A leucine on a loop of replication factor A protein 3 from Marasmiaceae offers a hydrophobic foothold close to a pair of acidic side chains. This protein, or possibly one domain of it, is the target, and the binder is a nanobody. All structures and outcomes here are computed, with each effect judged from a predicted interface rather than an experiment.

Target sequence: MDDKSPPVNSSMLPKFLGKKVRLTCKVINVNEQASRATVQASDGGDVVVQFYGDLEIKNTFIEVVGTVVDETTIKHEATINLGDELGM

Starting nanobody: QVQLQESGGGLVQPGGSLRLSCAASGSISSNNSMGWYRQTPGNQRELVATILNDGDAAYADSLKGRFTISRENAENTVYLQMNSLKPEDTAIYYCKYLGVSSSGKPSRYWGQGTQVTVSS

Residues are numbered sequentially along each chain, without an antibody numbering scheme. At the start, all three of the nanobody's CDR loops meet that leucine, the target's Leu17. CDR1 and CDR2 hydrogen-bond to the backbone of the target's Val69, while CDR3 forms salt bridges with the acidic pair, Asp70 and Glu71. Each trial mutates the best design so far and is compared with it.

The first trial, N31I, replaces a CDR1 asparagine that hydrogen-bonds to the backbone of the target's Leu17. The modelled interface is about as good as before, and the mutation is not kept. Ile31 rests against Leu17, so hydrophobic contact may compensate for the lost bond. Elsewhere, the binder's Asp61 gains a hydrogen bond to the target's own Asn31, while the binder's Thr50 loses its bond to Val69.

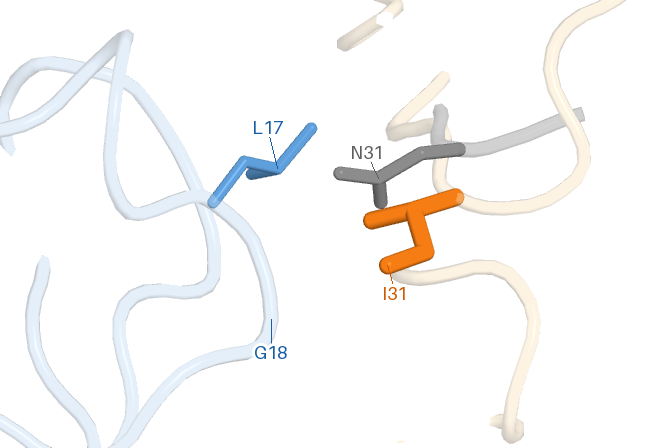
N31I beside the target's Leu17 and Gly18, with the old side chain gray, the new one orange and target residues blue. In every panel, a dashed line is a polar contact in that particular model; the description keeps to bonds found in a majority of the models.

N32F+S33V alters the next two positions. The binder's Asn32 only grazes the target's Leu17, whereas Ser33 lies against it and hydrogen-bonds to the Val69 backbone. The pair is predicted to bind far worse and is dropped. The model finds no reliable placement for this nanobody. Valine lacks the serine hydroxyl, a plausible cause, although the bulky phenylalanine could also be responsible.

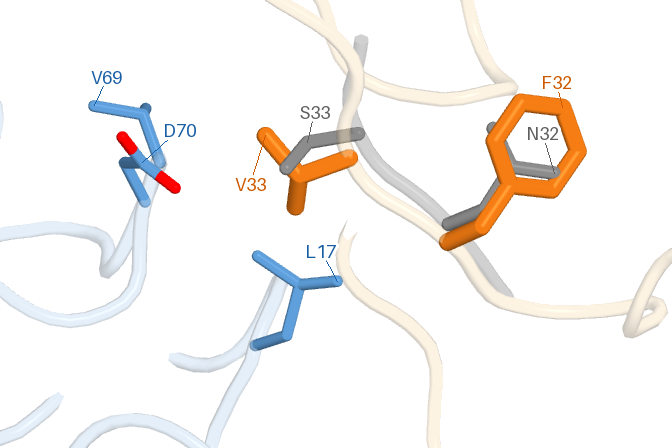
N32F+S33V laid onto the earlier pose, near the target's Leu17, Val69 and Asp70.

S33H changes that serine alone, with its contacts to Leu17 and Val69. The modelled interface deteriorates sharply, leaving the starting design in place. No dependable pose emerges. Histidine can form hydrogen bonds, but its ring is probably too large for a position so close to the target's backbone.

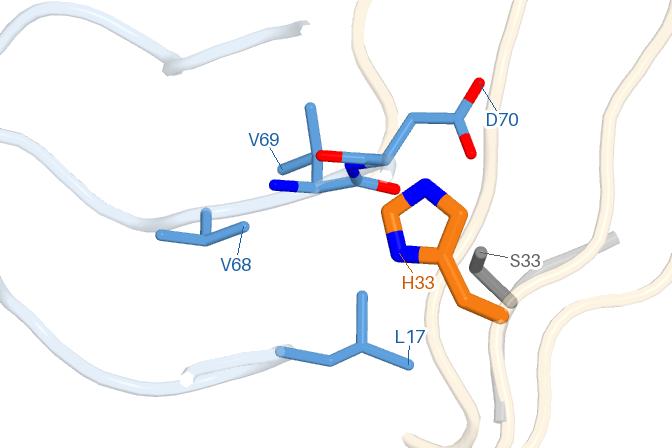
S33H overlaid on the earlier pose, with the target's Leu17, Val68, Val69 and Asp70.

In L52M+L98I, the binder gives up Leu52, which sits against the target's Leu17, Gly18 and Val69, and Leu98, which meets Leu17, Asp70 and Glu71. The combination is computed to be strongly unfavorable and is discarded. Its docking is uncertain. Both replacements remain hydrophobic, which suggests that shape matters at one or both positions.

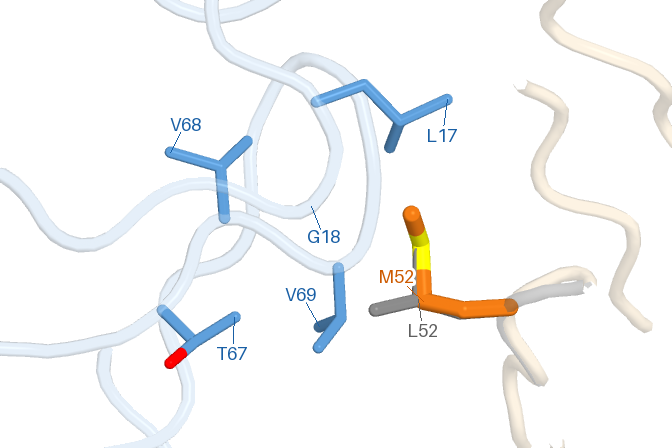
L52M on the earlier pose, beside the target's Leu17, Gly18 and Val69.

A57M+L98V pairs another replacement of Leu98 with a change at the binder's Ala57, whose backbone hydrogen-bonds to the target's Tyr52 and Lys75. This variant is predicted to bind better and becomes the best design so far. Met57 keeps the bond to Lys75, and Val98 touches Leu17 and Glu71 but not Asp70. The framework contacts also shift: the binder's Leu47 leaves Thr73 and makes a backbone hydrogen bond to Arg36, and Asp61 bonds to the target's Ser35. Thr50 loses its bond to Val69. A small resettling of the nanobody may explain the gain, which cannot be assigned to either mutation alone.

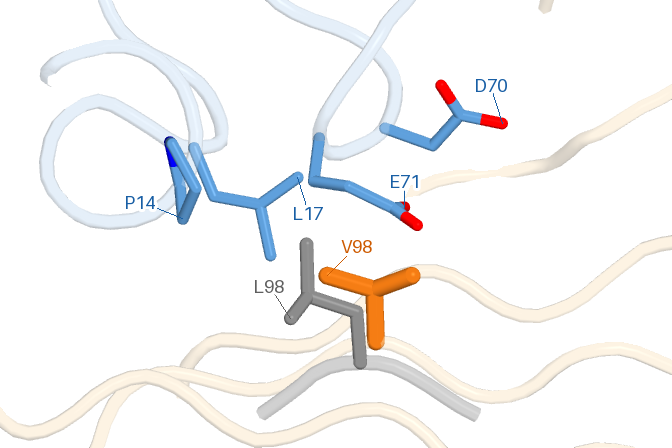
L98V among the target's Pro14, Leu17, Asp70 and Glu71.

N32M+Y59V replaces the binder's Asn32, at the fringe of Leu17, and Tyr59, whose backbone now hydrogen-bonds to the target's Tyr52. By the model, the result is much less likely to bind, and it is set aside. No convincing complex forms. A backbone bond should be available to valine too, so the contacts do not explain the loss.

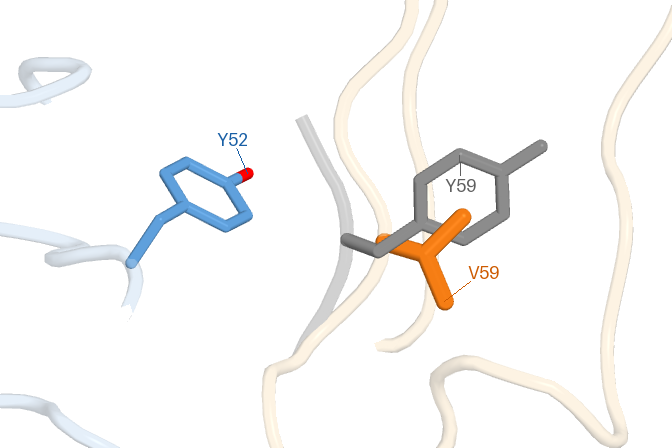
Y59V superimposed on the earlier pose, next to the target's Tyr52.

Y59R+V100Y changes the same tyrosine together with Val100, a CDR3 residue resting on the target's Leu17. The modelled interface deteriorates greatly, and neither mutation is retained. With no trustworthy pose to inspect, the cause could be the new charge at position 59 or the large ring at position 100.

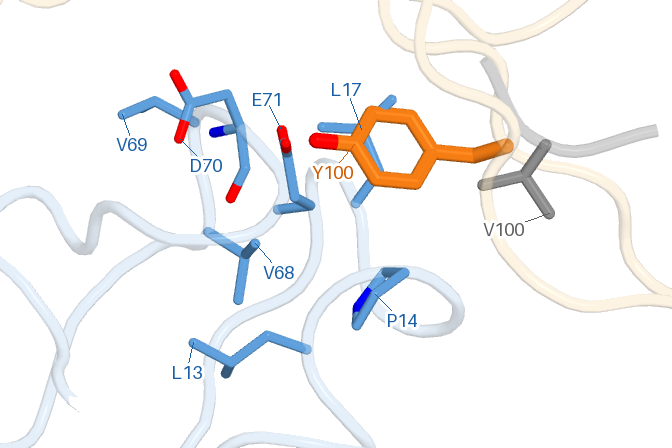
V100Y on the earlier pose, with target residues including Pro14, Leu17 and Glu71.

G104P+R108K concerns the binder's Gly104, which just brushes the target's Lys15, and Arg108, which lies along Glu71 and forms a salt bridge with it. Predicted binding is far worse, so the pair is rejected. The model cannot place the variant with confidence. Lysine keeps the charge but lacks arginine's broad hydrogen-bonding group, and proline restricts the backbone, so either could disturb CDR3.

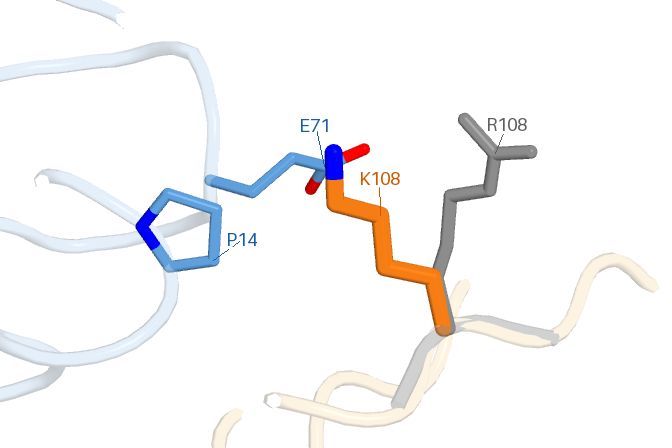
R108K laid onto the earlier pose, near the target's Pro14 and Glu71.

Y59R is next tried alone, again replacing the residue whose backbone bonds to the target's Tyr52. It is computed to be favorable and is carried forward. Arg59 makes only marginal contact with Gln50 and Tyr52, while the binder's Ala58 settles against Gln50 and Met57 loses its bond to Lys75. These changes do not clearly account for the improvement. The result does point to V100Y as the damaging member of the earlier pair.

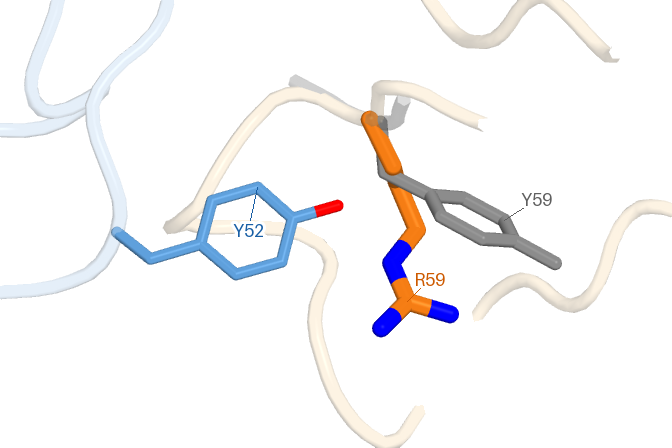
Y59R beside the target's Tyr52.

P106R+R108Y replaces the binder's Pro106, which leans on the target's Pro14 and Lys15, and Arg108, the partner of Glu71. The variant is far less likely to bind, by the model, and is abandoned. Its position on the target is unresolved. Tyrosine cannot form the salt bridge, and an arginine at 106 would bring positive charge near Lys15, either of which might be costly.

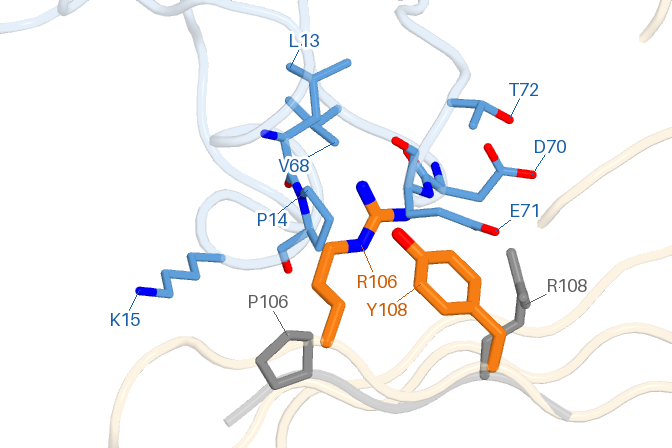
P106R+R108Y overlaid on the earlier pose, with target residues including Pro14, Lys15 and Glu71.

N31D+V100L changes two binder residues that meet the target's Leu17, Asn31 by a hydrogen bond to its backbone and Val100 by nonpolar contact. The pair is computed to be highly unfavorable and is not adopted. No credible pose results. Leucine, like tyrosine, may be too large at position 100, although placing a charged aspartate by Leu17 could also contribute.

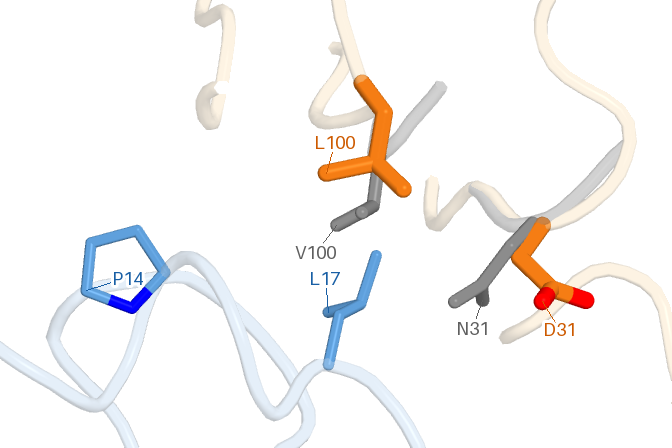
N31D+V100L on the earlier pose, near the target's Pro14 and Leu17.

G104Q+P106G returns to the binder's Gly104, at the edge of the target's Lys15, and Pro106, against Pro14 and Lys15. The modelled interface deteriorates severely, and the best design so far stands. The docking is again unreliable. Glycine permits unusual backbone angles and proline stiffens a loop, so replacing both may change the shape of CDR3.

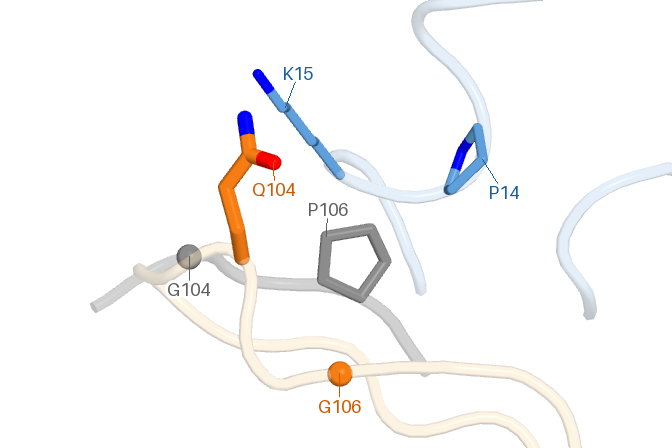
G104Q+P106G superimposed on the earlier pose, by the target's Pro14 and Lys15.

V98F puts an aromatic ring in place of the binder's valine, which touches the target's Leu17 and Glu71. Predicted binding is essentially unchanged, and the mutation is not kept. Phe98 preserves both contacts and reaches Pro14, and the binder's Lys96 closes against Asp70. However, Ser33 withdraws from Leu17 and Pro106 from Pro14 and Lys15, so gains and losses appear to cancel.

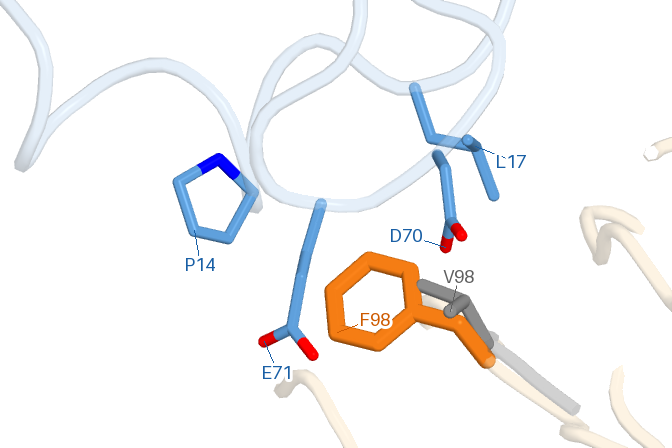
V98F with the target's Pro14, Leu17, Asp70 and Glu71.

V98F+G99D combines that replacement with one at the binder's Gly99, which scarcely contacts Leu17. The modelled interface improves, and both mutations are carried forward. Phe98 again spans Pro14, Leu17 and Glu71, while Asp99 stays at the margin of Leu17. The binder's Thr50 regains its bond to Val69, Val100 reaches Lys15, and Pro106 stays against Pro14. Because V98F alone is neutral, G99D makes the difference in this background, perhaps by settling the loop around the ring.

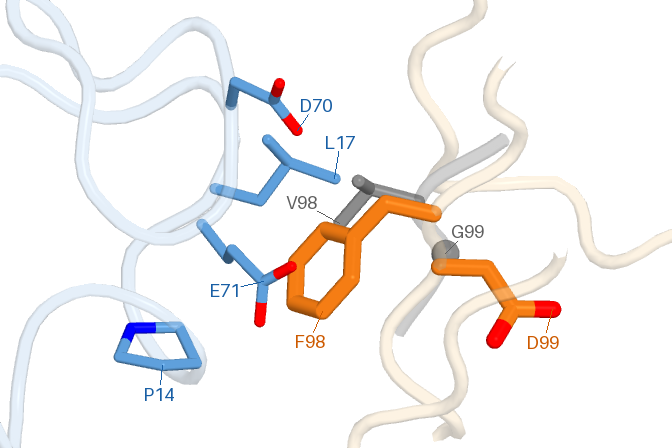
V98F+G99D beside the target's Pro14, Leu17, Asp70 and Glu71.

T50V+R59K replaces the binder's Thr50, which touches the target's Val69 and bonds to its backbone, and Arg59, whose own backbone now bonds to Gln50. The variant is predicted to bind much worse and is discarded. The model settles on no clear pose. Valine matches threonine's shape but has no hydroxyl. Earlier designs manage without that bond, however, so its loss is an incomplete explanation and R59K may share the blame.

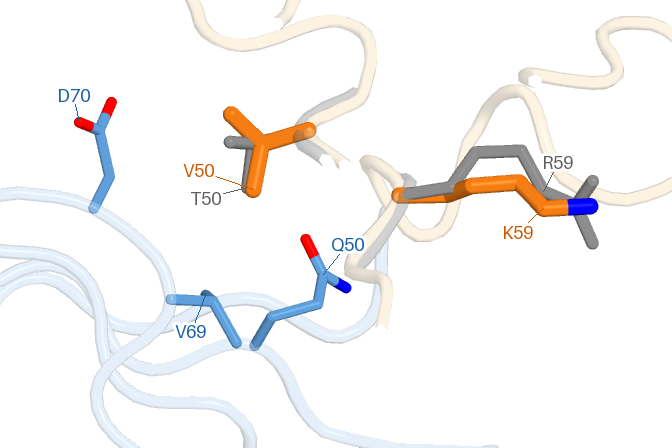
T50V+R59K laid onto the earlier pose, with the target's Gln50, Val69 and Asp70.

F98L restores the binder's original leucine where the ring meets the target's Pro14, Leu17 and Glu71. The reversion is computed to be strongly unfavorable, so phenylalanine stays. Leu98 touches Leu17, Asp70 and Glu71 but misses Pro14, and Lys96 loses its close fit against Asp70. Valine also misses Pro14 yet matches phenylalanine when position 99 is glycine, so the ring's advantage probably depends on the surrounding loop.

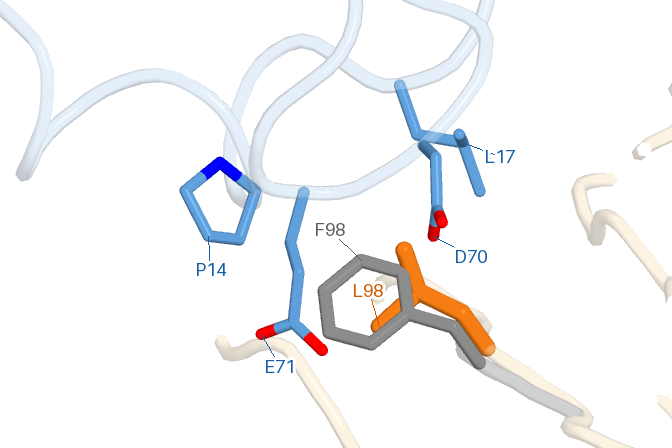
F98L among the target's Pro14, Leu17, Asp70 and Glu71.

M57W enlarges a binder residue that now only skims the target's Tyr52 and Lys75. By the model, this design is less likely to bind, and methionine is retained. Trp57 makes a backbone hydrogen bond to Lys75, but the binder's Ala58 and Arg59 both lose their hold on Gln50. The bulky ring may shift this stretch of CDR2 at a net cost.

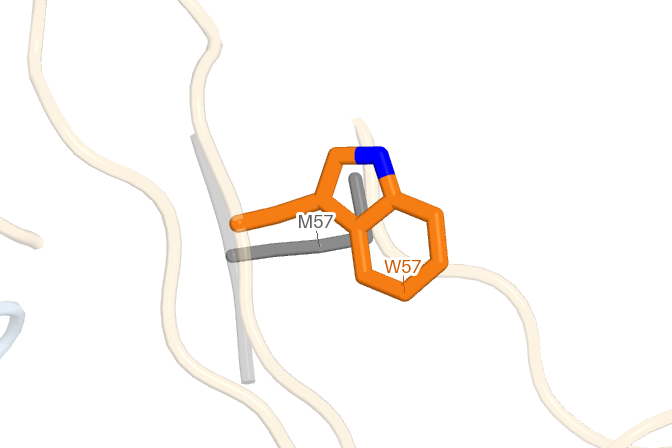
M57W, with no target residue close enough to be drawn.

L52R+G104I replaces the binder's Leu52, nestled against the target's Leu17, Gly18 and Val69, and Gly104, at the fringe of Lys15. The modelled interface deteriorates drastically, and the pair is rejected. No well-defined complex is predicted. Arginine would bring charge into a nonpolar patch and isoleucine would constrain the CDR3 backbone, but their effects cannot be separated.

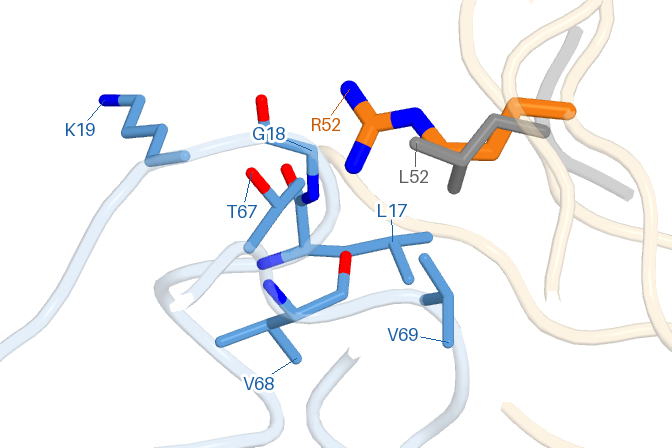
L52R on the earlier pose, with target residues including Leu17, Gly18 and Val69.

The best design overall is the one reached with V98F+G99D, which differs from the start by A57M+Y59R+L98F+G99D. It has a confidently modelled interface and is predicted to bind far better than the starting nanobody.

Final nanobody: QVQLQESGGGLVQPGGSLRLSCAASGSISSNNSMGWYRQTPGNQRELVATILNDGDMARADSLKGRFTISRENAENTVYLQMNSLKPEDTAIYYCKYFDVSSSGKPSRYWGQGTQVTVSS

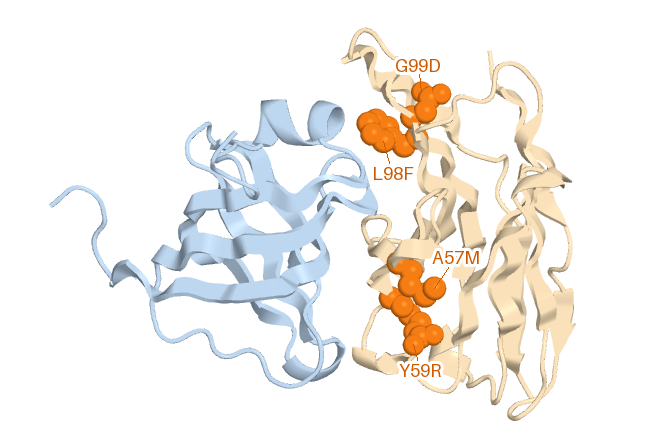
The whole final complex, with the target pale blue, the binder pale orange and the side chains that differ from the start as orange spheres.

For this target, the predictions favor closely fitted hydrophobic side chains around Leu17, supplied by the binder's Leu52, Val100 and Phe98, the last accompanied by Asp99. Small hydroxyl-bearing residues at binder positions 33 and 50 suit the backbone of the target's Val69. The acidic Asp70 and Glu71 are matched by the binder's Lys96 and Arg108, with a further hydrogen bond from Tyr37 to Asp70. At the periphery, the binder's Asp56 pairs with Lys75, Ala58 and Arg59 meet Gln50, and Leu47 and Asp61 engage the target from Ala34 to Arg36.

The predictions argue against histidine at binder position 33, tryptophan at 57, larger residues at 100, and a return to leucine at 98 alongside Asp99. They also favor keeping Leu52, Gly104, Pro106 and Arg108, although that evidence comes entirely from paired mutations.